# Nanobody mutations at the surface of a Holliday junction resolvase

The target, a Holliday junction resolvase from Bacillota: MVEFTIHGELPNLNEIIAVSKKHWSSYSRMKKTYTHLVKLHARNLPKIEQADFEITWYCKDRRQDKDNVIAGQKFIFDGLVDAGVLINDGWSQIGDIKHTFEVDKKNPRVEVRIEEVS

The starting nanobody, numbered sequentially along its chain: QVQLVESGGGSVQAGGSLRLSCAASGYVFAITLLGWFRQAPGKEREGVAALNTFLDTTYYADSVKGRFTVSLDNAKNTVYLQMNSLKPEDTALYYCAAKIGGAGDPLDPDDYVYWGQGTQVTVSA

Structure prediction before any mutation:
């Protein structure tokens, strides 16, 4: 069992859409930025062949819908692939994904728990 | 993760101008919002001006529109607040603040995570 924390928040679905509609280069920069942020937080993790994931979203408050928040998982898996933790983000590497939600006004963050599948 | 250091505060007479600077370091590449806030004695901290780095949009409180301008120098990782036509009501401690991800409300101080120490601005009648 392996875990890491991403400090801060990841872009939600509405933000991804808004930036995508502005210009393709703006979205490309957002994707690179948050993929890199995740990679930095995952840089010391071992290579994992296949795993189940539990992602706990510590939101600042409850104003964002949960389905909007979980769009940010895109950057989590992109970052794990870019860090070399996963070879890719396909069906063979990613098992079940469980999302849980908490409120932490002073320390918003994303905690990722990775359970290797034997 | 992000450190912010304000400078440029001081005393000026009404009608004058000041430019505040906020140097950012750390995970600056991931900042979505940069904002300026102020707090006068006995009052709550309020949003003054902000920018969203991915949308390239700026936001201003109604009380400062047309007088204040927020801008960003990406090469220096420094955000500026140009304050013109200053009034005694602008007297406050001014803070720079930043947020990584999740844009939220640009002028709500509760949406920001990283804060500078503040720089005092005093406007005499």
């Amino acid at each position: 069992m392996v875990e890491f924390t991403i400090h801060g928040e990841l872009p939600n679905l509405n933000e991804i859409i808004a930036v995508s509609k502005k210009h393709w280069s703006s979205y490309s920069r957002m994707k690179k930025t948050y993929t890199h942020l995740v990679k930095l937080h995952a840089r010391n993790l071992p290579k994992i062949e296949q795993a189940d994931f539990e992602i706990t979203w510590y939101c600042k408050d409850r104003r964002q819908d949960k389905d909007n928040v979980i769009a940010g998982q895109k950057f989590i898996f992109d970052g794990l692939v870019d860090a070399g933790v996963l070879i890719n983000d396909g069906w063979s590497q990613i098992g079940d994904i469980k999302h849980t939600f908490e409120v932490d006004k002073k320390n918003p963050r994303v905690e990722v728990r990775i359970e290797e599948v034997s | 993760q992000v450190q912010l250091v304000e400078s440029g505060g001081g005393s000026v007479q009404a009608g004058g101008s000041l430019r505040l600077s906020c140097a950012a370091s750390g995970y600056v590449f991931a900042i979505t919002l940069l904002g300026w806030f102020r707090q006068a004695p006995g009052k709550e901290r309020e949003g003054v001006a902000a920018l969203n780095t991915f949308l390239d949009t700026t936001y201003y409180a109604d009380s400062v529109k047309g007088r204040f301008t927020v801008s960003l120098d990406n090469a220096k990782n420094t955000v500026y607040l140009q304050m013109n036509s200053l009034k005694p009501e602008d007297t406050a401690l001014y803070y720079c603040a930043a947020k990584i991800g999740g844009a939220g409300d640009p002028l709500d101080p509760d949406d920001y995570v990283y804060w500078g120490q503040g720089t005092q601005v005093t406007v005499s009648a």

All structures and effects described here came from comparing predicted complexes, and none was measured.

## CDR2 and the target's helices

Step 1 introduced F54L, and the modeled complex suggested much looser binding than with the parent, the best design so far. In the parent, Phe54 of CDR2 lay against the target's helical residues Arg29, Met30, Thr33 and Tyr34. The leucine variant could not be placed reliably. Leucine is also hydrophobic, but probably could not cover the same surface as a broad, flat ring.

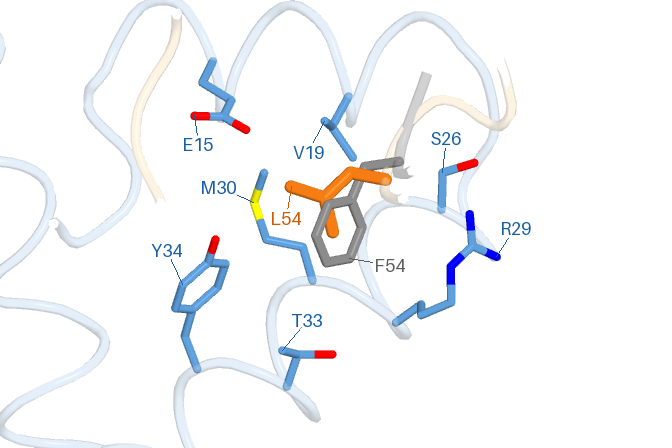
F54L near target Arg29, Met30, Thr33 and Tyr34, with the old side chain in gray, the new one in orange and target residues in blue. In every panel, a dashed line is a polar contact in that particular model; some don't hold up in repeat predictions, and the text doesn't count them.

Step 2, T53I+L55R, sharply weakened predicted affinity. In the parent's CDR2, the backbone of Thr53 hydrogen-bonded to target Arg29, while Leu55 packed against target Ala18, Val19 and Lys22 and bonded to that lysine through its backbone. No dependable pose emerged for the variant. Arginine may have been a poor match for a greasy patch edged by positive charge, though T53I could also have contributed.

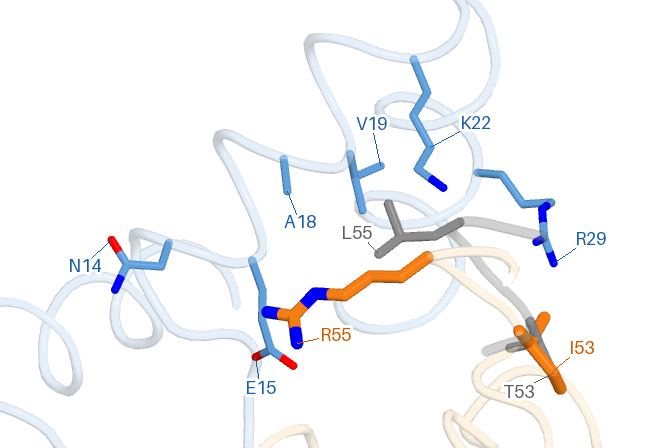
T53I+L55R near target Ala18, Val19, Lys22 and Arg29.

## The helical face and its neighboring loops

In step 3, the binder bearing Y27I+G102N was predicted to engage the target about as tightly as the parent. In CDR1, Ile27 kept the tyrosine's contact with target Leu37 but lost His41. In CDR3, Gly102 had made a backbone hydrogen bond to target Glu15. Asn102 instead bonded to target Gln64 and the backbone of Leu10 and Asn12, and rested against Pro11 and Asn12. Binder Ile100 lost its backbone bond to target Glu9. Gains and losses may have canceled, and the parent was kept.

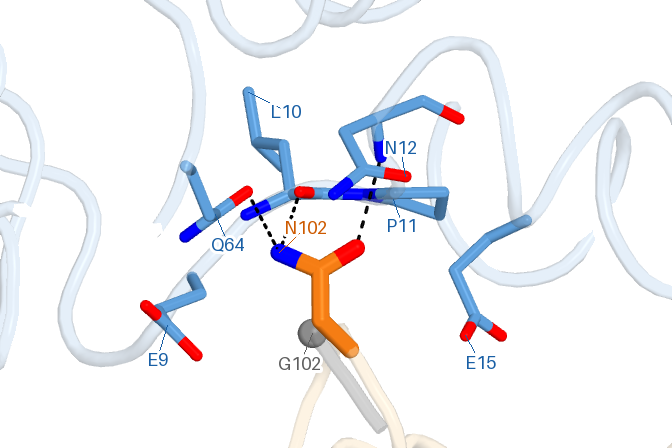
G102N among target Leu10, Pro11, Asn12, Glu15 and Gln64.

After L55W in step 4, the binder was expected to show a large loss in affinity. Its position on the target became uncertain, leaving no new contacts to examine. Tryptophan's rigid double ring was plausibly too bulky for the spot that leucine had occupied beside target Ala18, Val19 and Lys22.

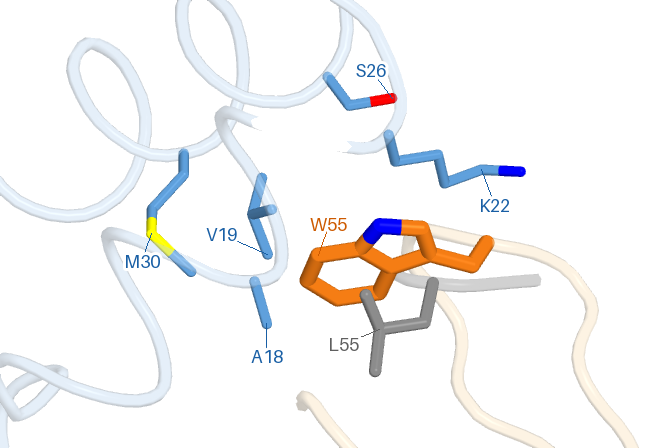
L55W laid onto the parent's pose, near target Ala18, Val19 and Lys22.

When introduced in step 5, F29N had essentially no effect on predicted binding. Phe29 in CDR1 had covered target Thr33, His36, Leu37 and Leu40, whereas the small, polar asparagine only grazed Thr33. Elsewhere, binder Ala30 settled against target Tyr34, Thr32 bonded to Glu15, and Gly102 paired its backbone with that of Leu10. Binder Gln1, Phe54 and Ile100 lost contacts with target His7, Thr33 and Glu9, respectively. The rearrangement may have compensated for the missing ring, but the mutation was not retained.

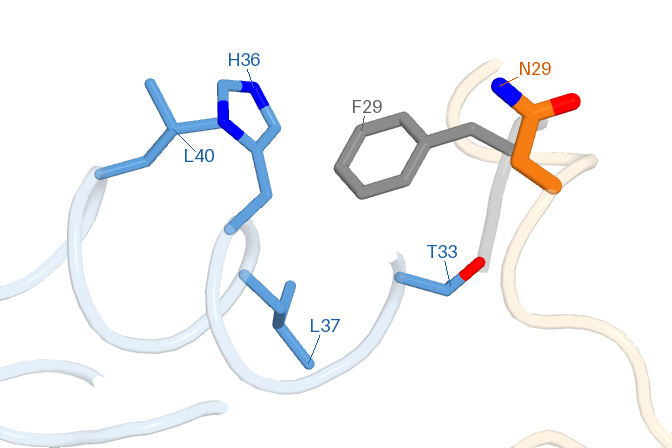
F29N beside target Thr33, His36, Leu37 and Leu40.

In step 6, the F54Y variant performed worse than the parent in the prediction. It too lacked a trustworthy pose. Tyrosine preserved the ring that had met target Arg29, Met30, Thr33 and Tyr34, which may explain why it cost less than leucine. Its added hydroxyl, however, would need both room and a hydrogen-bonding partner.

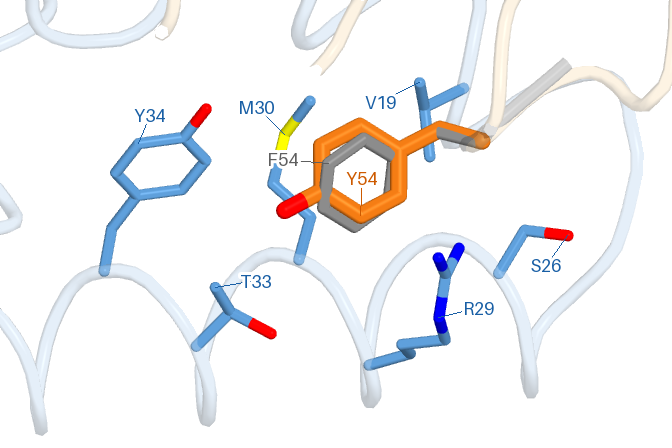
F54Y near target Arg29, Met30, Thr33 and Tyr34.

For step 7, modeling suggested that F54V greatly loosened binding. No convincing arrangement of the complex replaced the parent's. Valine is short and branches close to the backbone, so it probably could not span the surface from target Arg29 to Tyr34 as phenylalanine had.

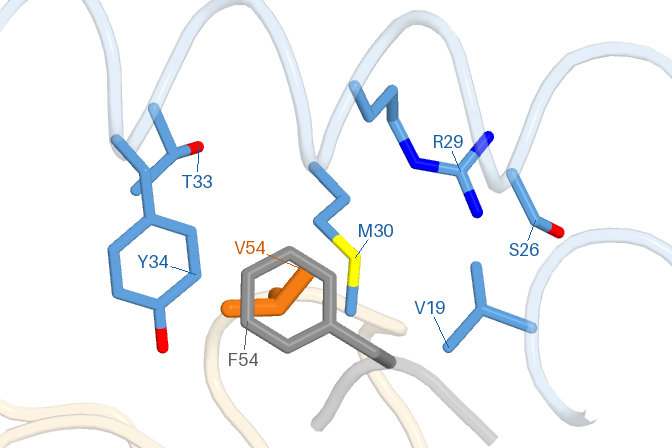
F54V near target Arg29, Met30, Thr33 and Tyr34.

Step 8, F54G+L55I, also left predicted affinity far weaker. Glycine removed the CDR2 ring altogether, and isoleucine reshaped the side chain that had faced target Ala18, Val19 and Lys22. The binding mode was unresolved. Given the other mutations at position 54, losing the ring could have been enough, so this step said little about isoleucine itself.

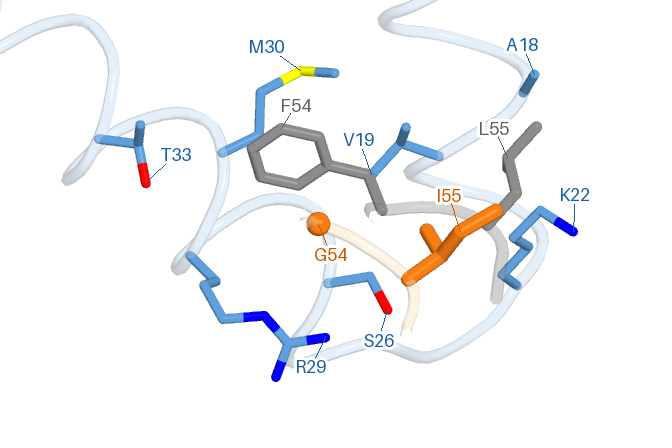
F54G+L55I near target Ala18, Val19, Lys22, Arg29, Met30 and Thr33.

## CDR1 beside target Tyr34

In step 9, the binder carrying F29H+A30S was predicted to hold the target much less tightly than the parent. Both mutations added polarity to CDR1, where Phe29 had lain along the helix and the backbone of Ala30 had bonded to target Tyr34. The variant could not be positioned with confidence. Since F29N had been tolerated, losing the phenylalanine was an unlikely sole cause, but histidine, serine and their combination all remained suspects.

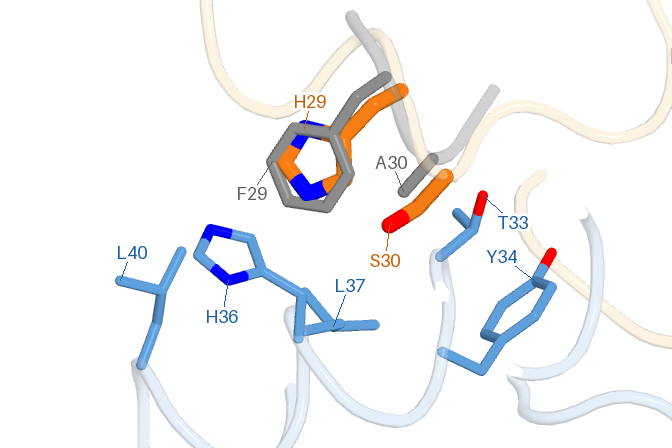
F29H+A30S near target Thr33, Tyr34, His36, Leu37 and Leu40.

With A30G in step 10, the expected result was a loss in affinity relative to the parent. Gly30 kept the backbone hydrogen bond to target Tyr34, yet Gly102 in CDR3 lost its bond to target Glu15. Glycine allows more backbone motion than alanine, so the methyl group may have helped steady the binding loops.

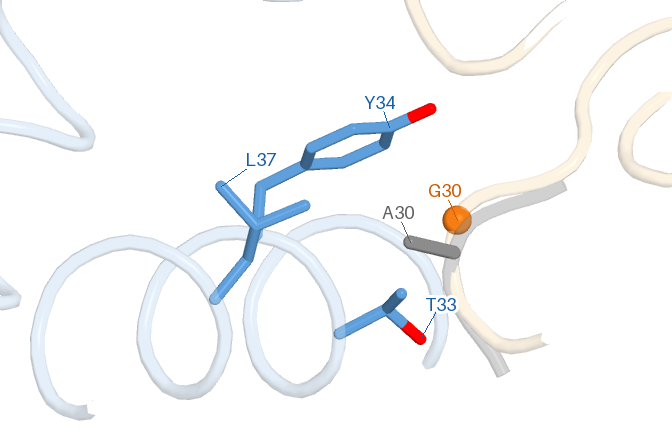
A30G beside target Thr33, Tyr34 and Leu37.

Introducing A30L+G104M in step 11 severely impaired predicted binding. It enlarged both Ala30, next to target Tyr34, and Gly104, a CDR3 residue with no consistent target contact. No reliable pose was found. Leucine might have crowded the helix, or methionine might have disturbed CDR3, and the pair could not be separated.

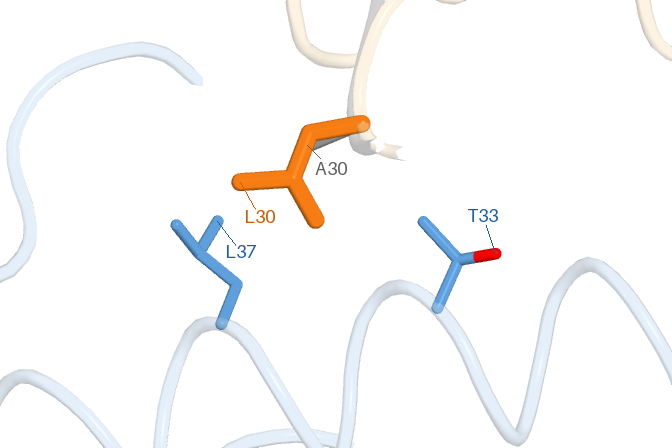
A30L near target Thr33 and Leu37.

## The surface around target Glu15 and Arg63

In step 12, the A30G+A103L variant performed far worse than the parent in the model. Ala103 in CDR3 had nestled against target Glu15 and hydrogen-bonded to it through its backbone, but the variant's contacts could not be established. A30G alone had cost less, so leucine probably added to the damage, at least alongside that glycine.

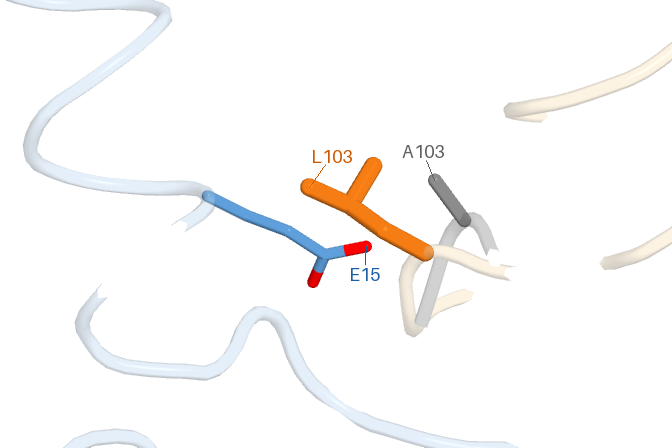
A103L laid onto the parent's pose, next to target Glu15.

The modeled complex in step 13 suggested that A103Y+V113L left binding about the same. Tyr103 gave up target Glu15 for another loop, packing against Lys60, Arg63 and Gln64, with a hydrogen bond to Asp61 and a backbone bond to Lys60. A large residue could therefore be accommodated here, perhaps because tyrosine combines a ring with a polar tip. Leu113, also in CDR3, touched target Pro108 as valine had, while binder Ile100 lost its backbone bond to target Glu9. The parent stayed unchanged.

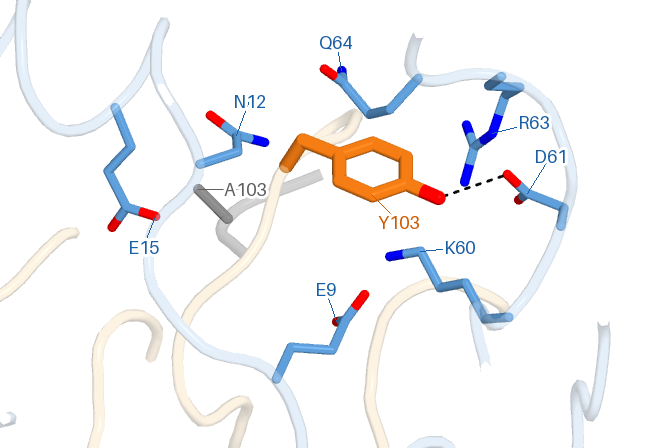
A103Y with target Glu15, Lys60, Asp61, Arg63 and Gln64.

Step 14, T32S, improved predicted affinity. Thr32 in CDR1 had hydrogen-bonded to target Tyr34, whereas serine only brushed Tyr34 and Glu15. Binder Ile100 gained packing against target Gly8. These contacts did not readily explain the benefit, although removing threonine's methyl group may have let the loops settle more comfortably. This variant became the parent.

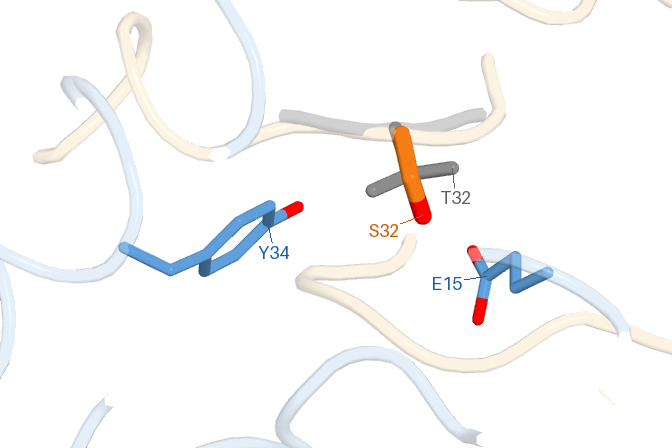
T32S near target Glu15 and Tyr34.

In step 15, the binder bearing N52H+G104T was predicted to engage the target much more tightly than its Ser32 parent. Neither position had made a lasting target contact before. Now His52 in CDR2 hydrogen-bonded to target Glu15, a natural partner for a histidine donor, and Thr104 in CDR3 packed against target Arg63. Binder Gly102 and Ala103 gained backbone bonds to target Leu10 and Asn12, respectively, and binder Asp105 formed a salt bridge with Arg63. Binder Asp110 lost its packing and salt bridge with target Lys105, but a potentially repulsive approach between binder Lys99 and target Lys60 also disappeared. CDR3 seemed to have reseated, though neither mutation could be credited alone. Both were kept.

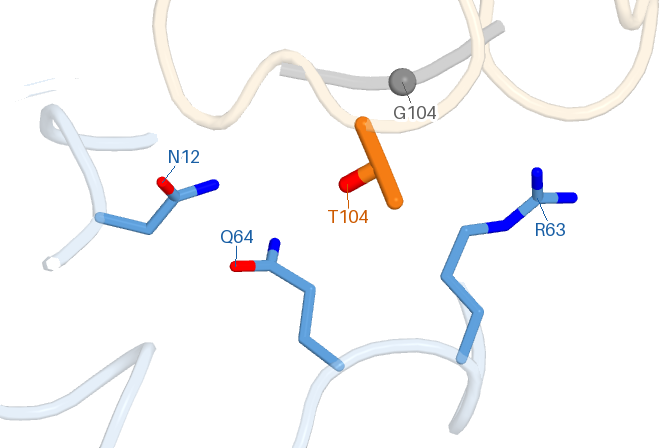
G104T beside target Asn12, Arg63 and Gln64.

## The interface as a whole

The best design overall carried T32S+N52H+G104T, with a confidently modeled interface and far better predicted binding than the start.

Its sequence: QVQLVESGGGSVQAGGSLRLSCAASGYVFAISLLGWFRQAPGKEREGVAALHTFLDTTYYADSVKGRFTVSLDNAKNTVYLQMNSLKPEDTALYYCAAKIGGATDPLDPDDYVYWGQGTQVTVSA

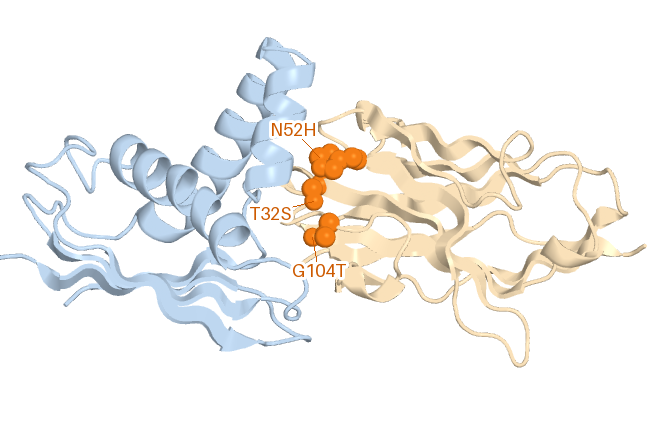
The whole final complex, with the target in pale blue, the binder in pale orange and the side chains that differ from the start as orange spheres.

On the target's helices, the predictions favored phenylalanine at binder position 54, against target Val19, Arg29, Met30, Thr33 and Tyr34, and leucine at 55, against Ala18 and Val19. In CDR1 they favored small residues, alanine at 30 and serine at 32. Binder Phe29 also covered helical surface, but asparagine served about as well.

The rest of the site favored polar partners. Binder residues 100 to 103 offered backbone hydrogen bonds to target Glu9, Leu10, Asn12, Glu15 and Tyr34, while Lys99 paired with Glu9. A hydrogen-bonding histidine at 52 and a compact threonine at 104 were favored together, in a pose where binder Asp105 and Asp108 met the positive charge of target Arg63.

The predictions argued against aliphatic residues or tyrosine at binder position 54, tryptophan at 55 and glycine at 30, and every variant that replaced Phe54, Leu55 or Ala30 fared worse. Larger side chains at 102 and 103 found new partners, but those variants lost other contacts and showed no predicted gain. What the predictions favored was an intact hydrophobic CDR2 tip, with well-matched polar contacts around target Glu15 and Arg63.